Designing an antibody against a HigA antidote protein

A methionine, set on a helix between a glutamate and a tyrosine, marks the site of interest on the target, a bacterial addiction module antidote protein of the HigA family.

Target sequence: MQMFDPPHPGEILKEMYLKPLNISVTAFAENIGVRRATVSSLINKKSSITPMMAVRLGKALKTTPDLWLGLQMEYDLWQIKQETRNNKAIENINTLIA

Starting antibody Fv: VH: EVQLVQSGAEVKKPGASVKVSCKASGYNFLYYLVYWVRQAPGQGLEWIGEIFTYMVQKNFNEKFKSRATLTVDTSTSTAYLELSSLRSEDTAVYYCARFFSPRYWGQGTLVTVSS VL: DIQMTQSPSSLSASVGDRVTITCKASQNVNGYYAWFQQKPGKAPKGLIRSEGKLESGVPSRFSGSGSGTDFTLTISSLQPEDFATYYCQQYLGFITTFGQGTKVEIK

Modelled complex:
């Protein structure tokens, strides 16, 4: 399902998970075994959820990795849709399946 | 389009329970949490609690914790609030809402508690 | 719990006026606040989300500012459809609280 204007997964992480836990970026990064800068970059929307990060987040937050990868996919599809709205290269692609 | 459609108005007697439904459509129900707010006649907004739809984690306003039950049915994309041991001061419009952003609200469900 | 105190509780203003509503939290909420508009008989509508960002579809005459304990909602040029009750909200930690509301009436 294509979502309308979904937030970046880093915002979901910050607003829906880290905020209720009242945990510092430093403490969270330490718990999941990554540098503070890695978590900071994600929550500030400067990096994407990788499969390995999805696994780490799933373990720490009692989710599946699929939740985080799905959020990233929906965000990326929305962003590319905005970037390609009037793109002739995309518009010129022929549908090959009847 | 995102919609949260709530069940219809209820009239209850003191001591009874009520269960309000909130059916979500137009988005992936598992990506967002649902929170519940009520508003007594002429009064402000009062937060009841929230539920993470994916992992069924719940947080409550302490005032309601002993009487409120939050559940979800992911197969129908529906959230439920059940409030037990109703009193006249529980008369209010009950709203569900999607959290975090964009924020969408259900239309509200009037629950009237009277003898 | 974090208490939220709005001021004023009500105000009267004319179309075209600049309106400012303030909200004070009993402690720092780290930018985790929101503003809502509610018209009689209707569900609340989100206006401002965390860190003062405007919700999608909300007119640019609405703005949110402030951080820490003090926040303001400003309507730069009041329109007829803006007469409503406005609520602030904080959502730091596990507990969410609302301000008591500010009713904006036509003068």
């Amino acid at each position: 399902m294509q979502m309308f204007d979904p937030p970046h997964p880093g915002e979901i992480l910050k607003e829906m998970y880290l905020k209720p836990l009242n945990i510092s970026v430093t403490a969270f990064a330490e718990n999941i075994g990554v540098r503070r800068a890695t978590v900071s970059s994600l929550i500030n929307k400067k990096s994407s959820i990788t499969p390995m990060m999805a696994v780490r987040l799933g373990k720490a937050l009692k989710t599946t990795p699929d939740l985080w990868l799905g959020l990233q996919m929906e965000y990326d599809l929305w962003q590319i849709k905005q970037e390609t709205r009037n793109n002739k290269a995309i518009e010129n692609i022929n549908t090959l399946i009847a | 389009e995102v919609q949260l459609v709530q069940s219809g108005a209820e009239v209850k007697k003191p001591g009874a329970s009520v269960k309000v439904s909130c059916k979500a459509s137009g988005y992936n129900f598992l990506y967002y949490l649902v929170y519940w707010v009520r508003q007594a006649p002429g009064q402000g907004l009062e937060w009841i609690g929230e539920i993470f739809t994916y992992m069924v984690q719940k947080n409550f306003n302490e005032k309601f914790k002993s009487r409120a039950t939050l559940t979800v049915d992911t197969s129908t994309s529906t959230a439920y609030l059940e409030l037990s041991s109703l009193r006249s001061e529980d008369t209010a419009v009950y709203y569900c809402a999607r959290f975090f952003s964009p924020r969408y609200w259900g239309q509200g469900t009037l629950v009237t508690v009277s003898s | 719990d974090i208490q939220m105190t709005q001021s004023p509780s009500s105000l009267s203003a004319s179309v075209g006026d600049r309106v400012t509503i303030t909200c004070k939290a009993s402690q720092n909420v780290n930018g985790y606040y929101a503003w809502f508009q509610q018209k009689p008989g209707k569900a609340p509508k989100g206006l401002i989300r965390s860190e003062g960002k405007l919700e999608s579809g909300v007119p640019s005459r609405f703005s949110g500012s402030g951080s820490g304990t003090d926040f303001t909602l400003t309507i730069s040029s009041l329109q007829p459809e803006d007469f409503a009750t406005y609520y602030c909200q904080q959502y730091l930690g596990f507990i969410t609280t609302f301000g008591q509301g500010t009713k904006v009436e036509i003068k």

All structures and effects on binding described here are computed predictions, not laboratory measurements. Antibody residues are labelled VH or VL, and numbering is sequential along each chain. Each candidate is made from and compared with the best design so far, called the parent sequence.

1. Problem: The starting design has no reliable pose, so its contacts are unknown. What does VH F52L+F100L+S101R with VL E55D do? Solution: The candidate ranks lower and is dropped. It also lacks a dependable pose, so contacts cannot explain the result.

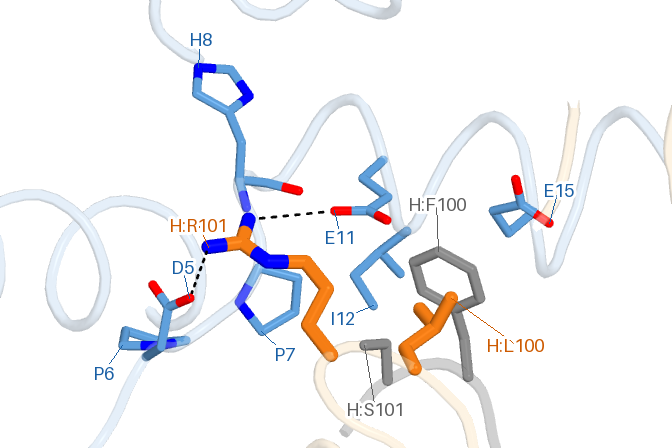
VH F100L+S101R, old side chains gray and new ones orange, with target D5, P7, E11, I12 and E15 in blue. Throughout, dashed lines are the polar contacts of just the one model drawn; a bond that most other predictions lack is treated as absent in the text.

2. Problem: VH Y31L+Y54K with VL S50G replaces two aromatic rings and a serine, none with known partners. How does it fare? Solution: Computed binding goes down, and the starting design stays. The placement remains uncertain, and no single change can be blamed.

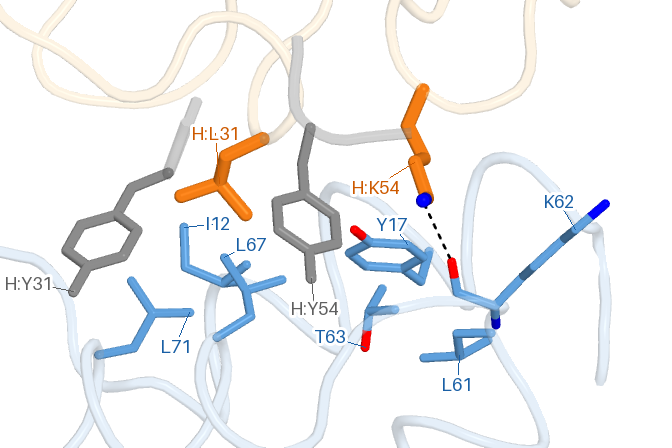
VH Y31L+Y54K with target Y17, L61, K62, L67 and L71.

3. Problem: What if the same tyrosines keep their rings but lose their hydroxyls, in VH Y31F+Y54F+S101T? Solution: Predicted affinity falls, and the changes are discarded. There is still no trustworthy interface from which to read a cause.

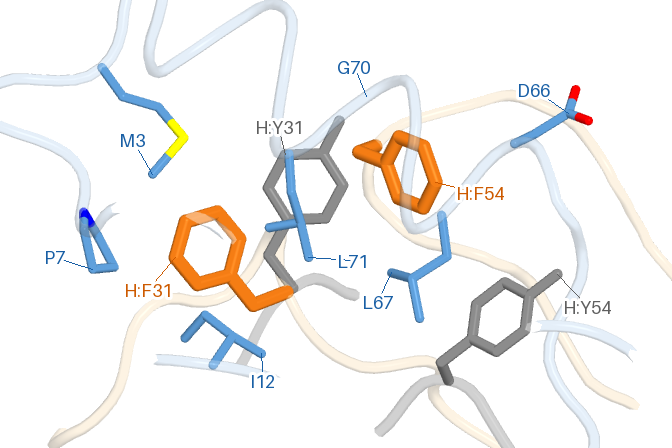
VH Y31F+Y54F with target M3, P7, I12, L67 and L71.

4. Problem: VH M55N swaps a CDR-H2 methionine of unknown contacts for a small amide. What follows? Solution: The candidate ranks higher and becomes the parent sequence. A pose now emerges, with VH N55 grazing target L61 and K62. A short polar side chain may suit this edge of the site better than a long hydrophobic one.

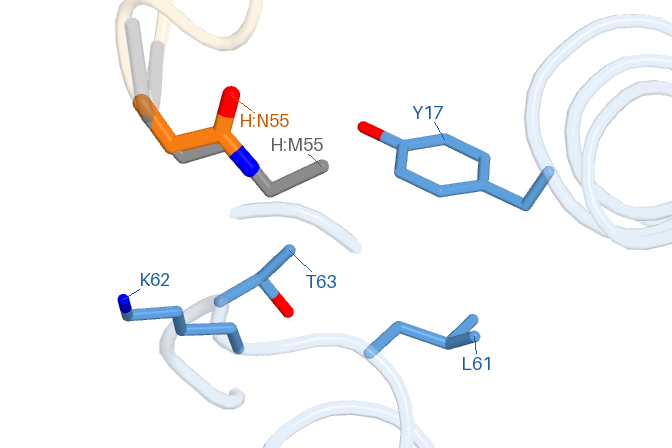
VH M55N with target Y17, L61, K62 and T63.

5. Problem: VL E51 in CDR-L2 forms a salt bridge with target K14. What happens when VL E51D shortens it? Solution: Computed binding goes up, and the change is kept. VL D51 has no steady partner, but VH Y54 now rests against target T64, and VL R49 is no longer near the like charge of target K45. These indirect shifts may outweigh the lost bridge.

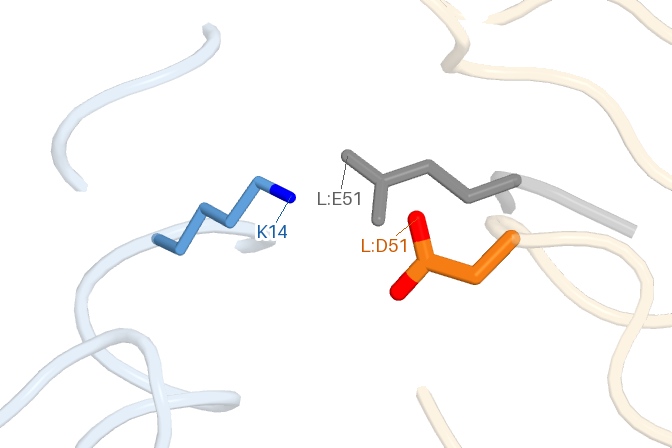
VL E51D with target K14.

6. Problem: In CDR-H3, VH F100 lies against target P7, E11, E15 and M16, and VH P102 brushes target F4 and D5. VH V34 has no lasting contact. What does VH V34I+F100P+P102E do? Solution: Predicted affinity falls sharply, and the parent sequence stays. The pose becomes unreliable. Moving a proline may reshape the loop, but the three effects cannot be separated.

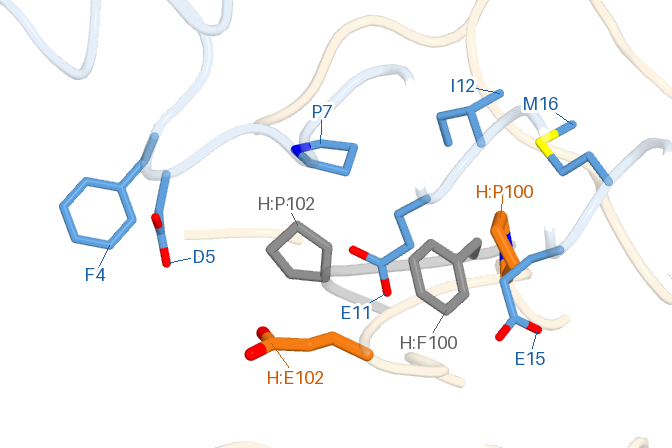
VH F100P+P102E with target F4, D5, P7, E11, E15 and M16.

7. Problem: VH F100 has those same partners, VH S101 grazes target P7, and VL T96 has no steady contact. What about VH F100P+S101R with VL T96W? Solution: This candidate ranks far higher, and all three changes carry forward. VH P100 fits against target I12 and M16. VH R101 forms a salt bridge with target E11, hydrogen bonds to the target D5 backbone and lies along target P7, though it also nears the positive target K45. VL W96 finds no partner, while VL Y91 trades a hydrogen bond to target E15 for packing against target P20. Arginine plausibly suits this acidic patch, although no change is isolated. Proline at VH 100 is evidently acceptable in this company.

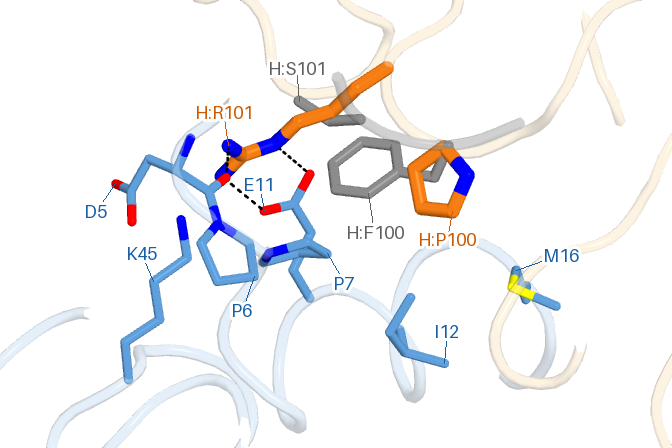
VH F100P+S101R with target D5, P7, E11, I12, M16 and K45.

8. Problem: VH F99 in CDR-H3 presses against target E15 and M16. What is the effect of VH F99L? Solution: Computed binding goes down, so phenylalanine stays. Leucine keeps target M16 but loses target E15, and VL S50 loses a backbone hydrogen bond to target K19. The broader ring probably covers this helix better.

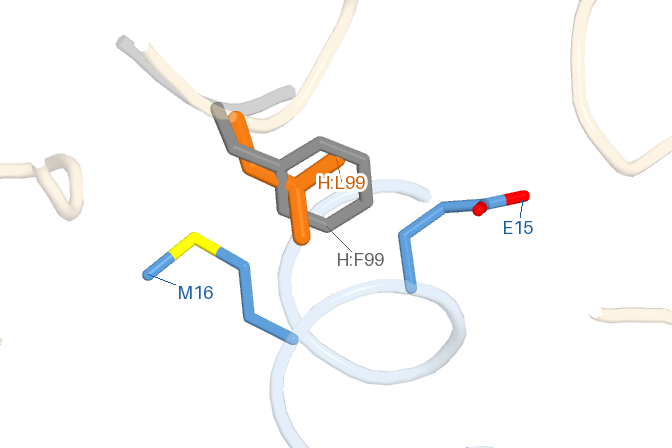
VH F99L with target E15 and M16.

9. Problem: VH F99 still meets target E15 and M16, VH G26 has no stable contact, and VL G93 hydrogen bonds to target P20, backbone to backbone. How does VH G26D+F99Y with VL G93N compare? Solution: It ranks lower and is set aside. VH Y99 keeps the packing and adds a hydrogen bond to target E15, and VL N93 keeps the backbone bond, though VL S50 again loses target K19. The contacts give no clear explanation.

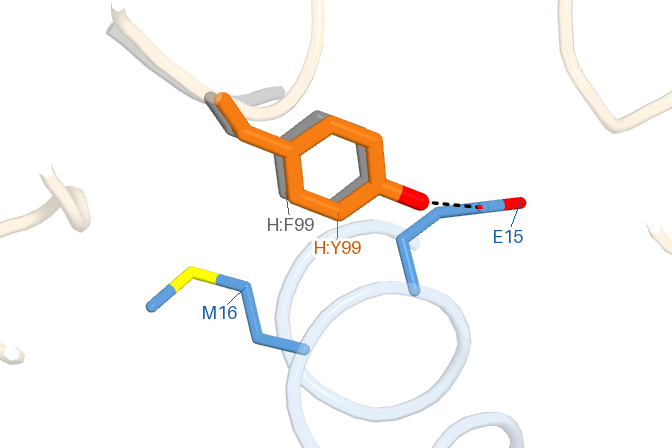
VH F99Y with target E15 and M16.

10. Problem: VH N28 hydrogen bonds to target E74, and VH L30 skims target L67. VH Y54 covers target T63, T64 and L67, hydrogen bonding to T64, and VL L92 touches target N22. What does VH N28R+L30T+Y54N with VL L92V do? Solution: Predicted affinity rises, giving a new parent sequence. VH R28 in CDR-H1 forms a salt bridge with target E74, lies against target M1 and M3, and bonds to the M1 backbone. VH N54 hydrogen bonds to both the backbone and side chain of target T64 while still touching T63 and L67. VH T30 remains peripheral, and VL V92 loses contact. The new polar links probably help, but the credit belongs to the set.

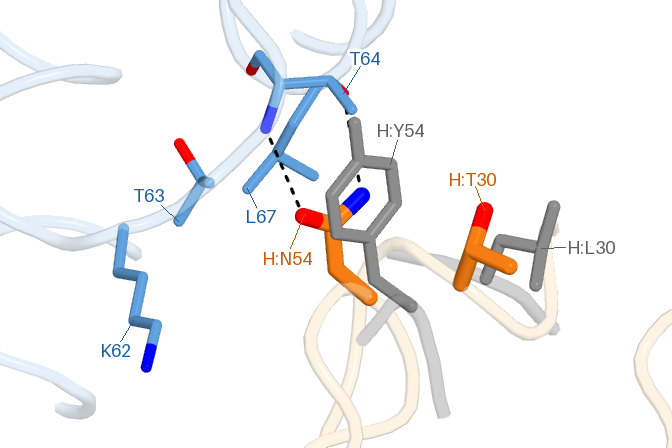
VH L30T+Y54N with target K62, T63, T64 and L67.

11. Problem: VH N54 bonds to target T64 and sits against target T63 and L67. What follows when VH N54G removes its side chain? Solution: The candidate ranks lower, and asparagine is retained. Glycine makes no steady contact, and VH R28 and Y31 lose their packing against target M3. The amide likely helps position the neighbouring loop as well as its own.

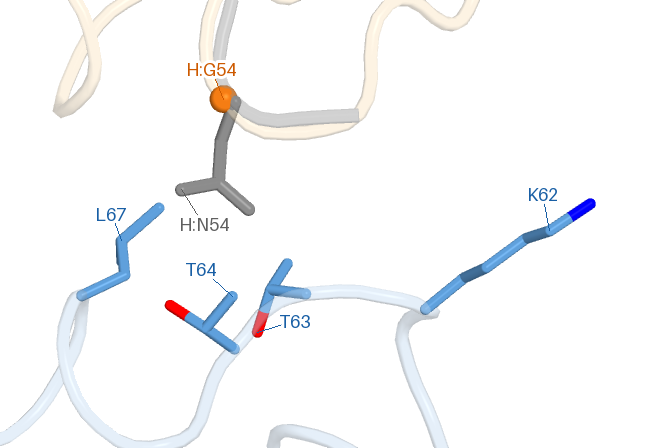
VH N54G with target K62, T63, T64 and L67.

12. Problem: VL N30 in CDR-L1 lightly touches target K19. How does VL N30K fare? Solution: Computed binding goes down, and the change is dropped. The lysine only brushes target N22, and VL S50 loses a hydrogen bond to target E15, although some like-charge pairs also separate. A positive charge near target K19 may be unwelcome, but the evidence is mixed.

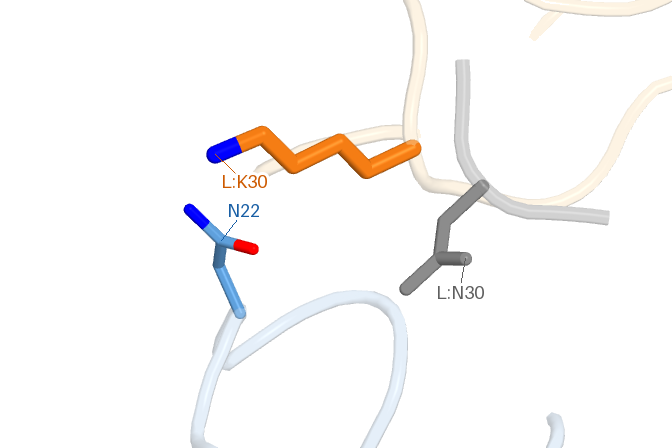
VL N30K with target N22.

13. Problem: VH F52 in CDR-H2 rests on target M16 and Y17. What does VH F52L do? Solution: Predicted affinity falls, so the parent sequence stands. Leucine reaches only target Y17, VH N55 loses a hydrogen bond to the target K62 backbone, and VH Y31 loses its packing against target E74. The flat ring may fill this space better and steady the loop.

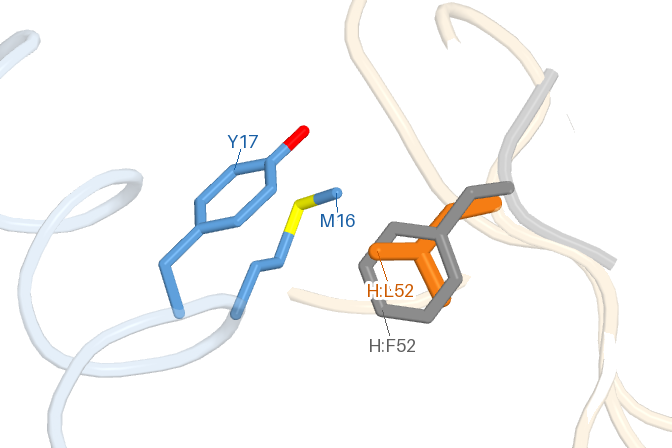
VH F52L with target M16 and Y17.

14. Problem: VL Y91 in CDR-L3 leans on target P20. What comes of VL Y91T? Solution: It ranks lower and is not kept. Threonine still meets target P20, so the contacts do not explain the drop. Aromatic rings often pair well with proline, which may matter here.

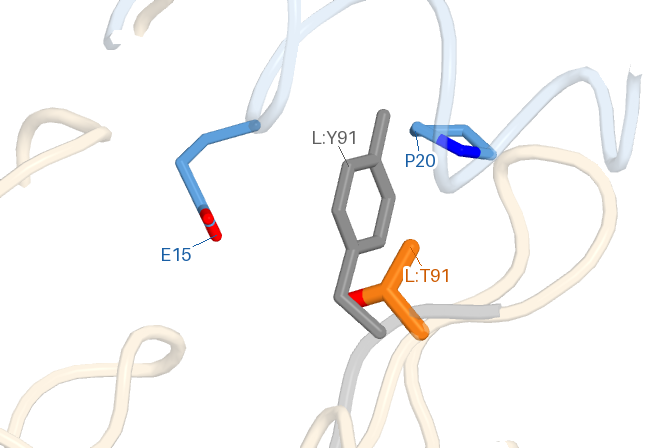
VL Y91T with target E15 and P20.

15. Problem: VL Y33 in CDR-L1 has no steady contact with the target. What is the effect of VL Y33L? Solution: Computed binding is about the same, and the parent sequence stays. Leucine finds no partner either, suggesting that this position contributes little directly.

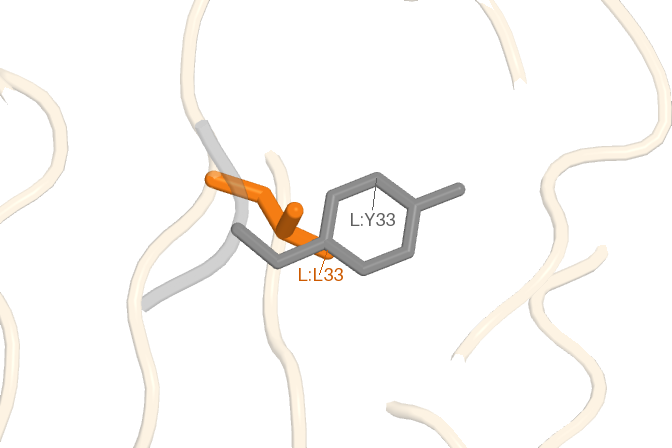
VL Y33L, with no target residue close enough to draw.

16. Problem: VH F52 meets target M16 and Y17, VH N54 meets target T63, T64 and L67, and VL Y91 meets target P20. What happens when VH F52L+N54G and VL Y91T are combined? Solution: Predicted affinity falls, as with each change alone, and the candidate is dropped. VH G54 only skims the target, and VL T91 trades target P20 for a backbone hydrogen bond to target K19. VH L52 now touches both target M16 and Y17, so leucine can reach the methionine. VH N55 again loses target K62, which hints that the smaller side chains seat CDR-H2 less well.

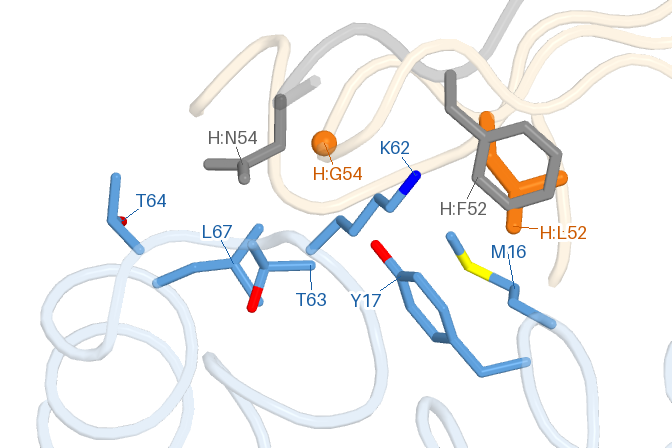
VH F52L+N54G with target M16, Y17, K62, T63, T64 and L67.

The best design is candidate 10, which ranks far higher than the start and has a confidently predicted interface. It carries VH N28R+L30T+Y54N+M55N+F100P+S101R and VL E51D+L92V+T96W.

Final sequence: VH: EVQLVQSGAEVKKPGASVKVSCKASGYRFTYYLVYWVRQAPGQGLEWIGEIFTNNVQKNFNEKFKSRATLTVDTSTSTAYLELSSLRSEDTAVYYCARFPRPRYWGQGTLVTVSS VL: DIQMTQSPSSLSASVGDRVTITCKASQNVNGYYAWFQQKPGKAPKGLIRSDGKLESGVPSRFSGSGSGTDFTLTISSLQPEDFATYYCQQYVGFIWTFGQGTKVEIK

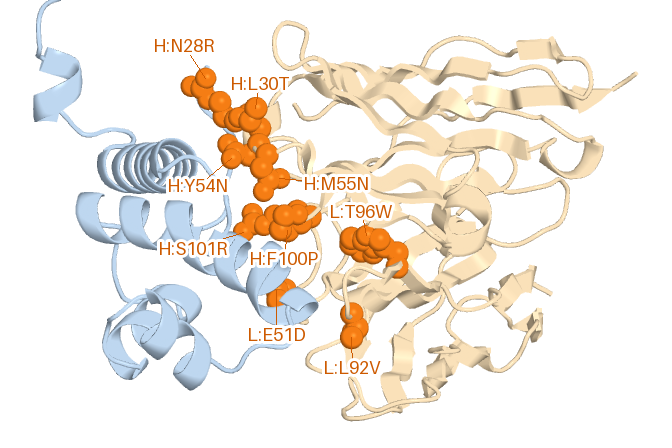
The whole final complex, target pale blue and binder pale orange, with side chains that differ from the start as orange spheres.

What does this target want from a binder? The predictions favor a hydrophobic cluster around target M16, with phenylalanines at VH 52 and 99 joined by VH L33 and P100. Further rings cover the flanks: VH Y31 against target M3, L67 and L71, and VL Y91 and F94 against target P20.

Around this core, the favored design places arginines at VH 101, facing target D5 and E11, and at VH 28, facing target E74, although each arrives alongside other changes. Asparagines at VH 54 and 55 supply hydrogen bonds to the target loop from K62 to T64.

The predictions argue against leucine at VH 52 or 99, glycine at VH 54, threonine at VL 91 and lysine at VL 30. They also favor judging the whole interface over any one bond, since a candidate can lose a salt bridge and rank higher, or gain a hydrogen bond and rank lower.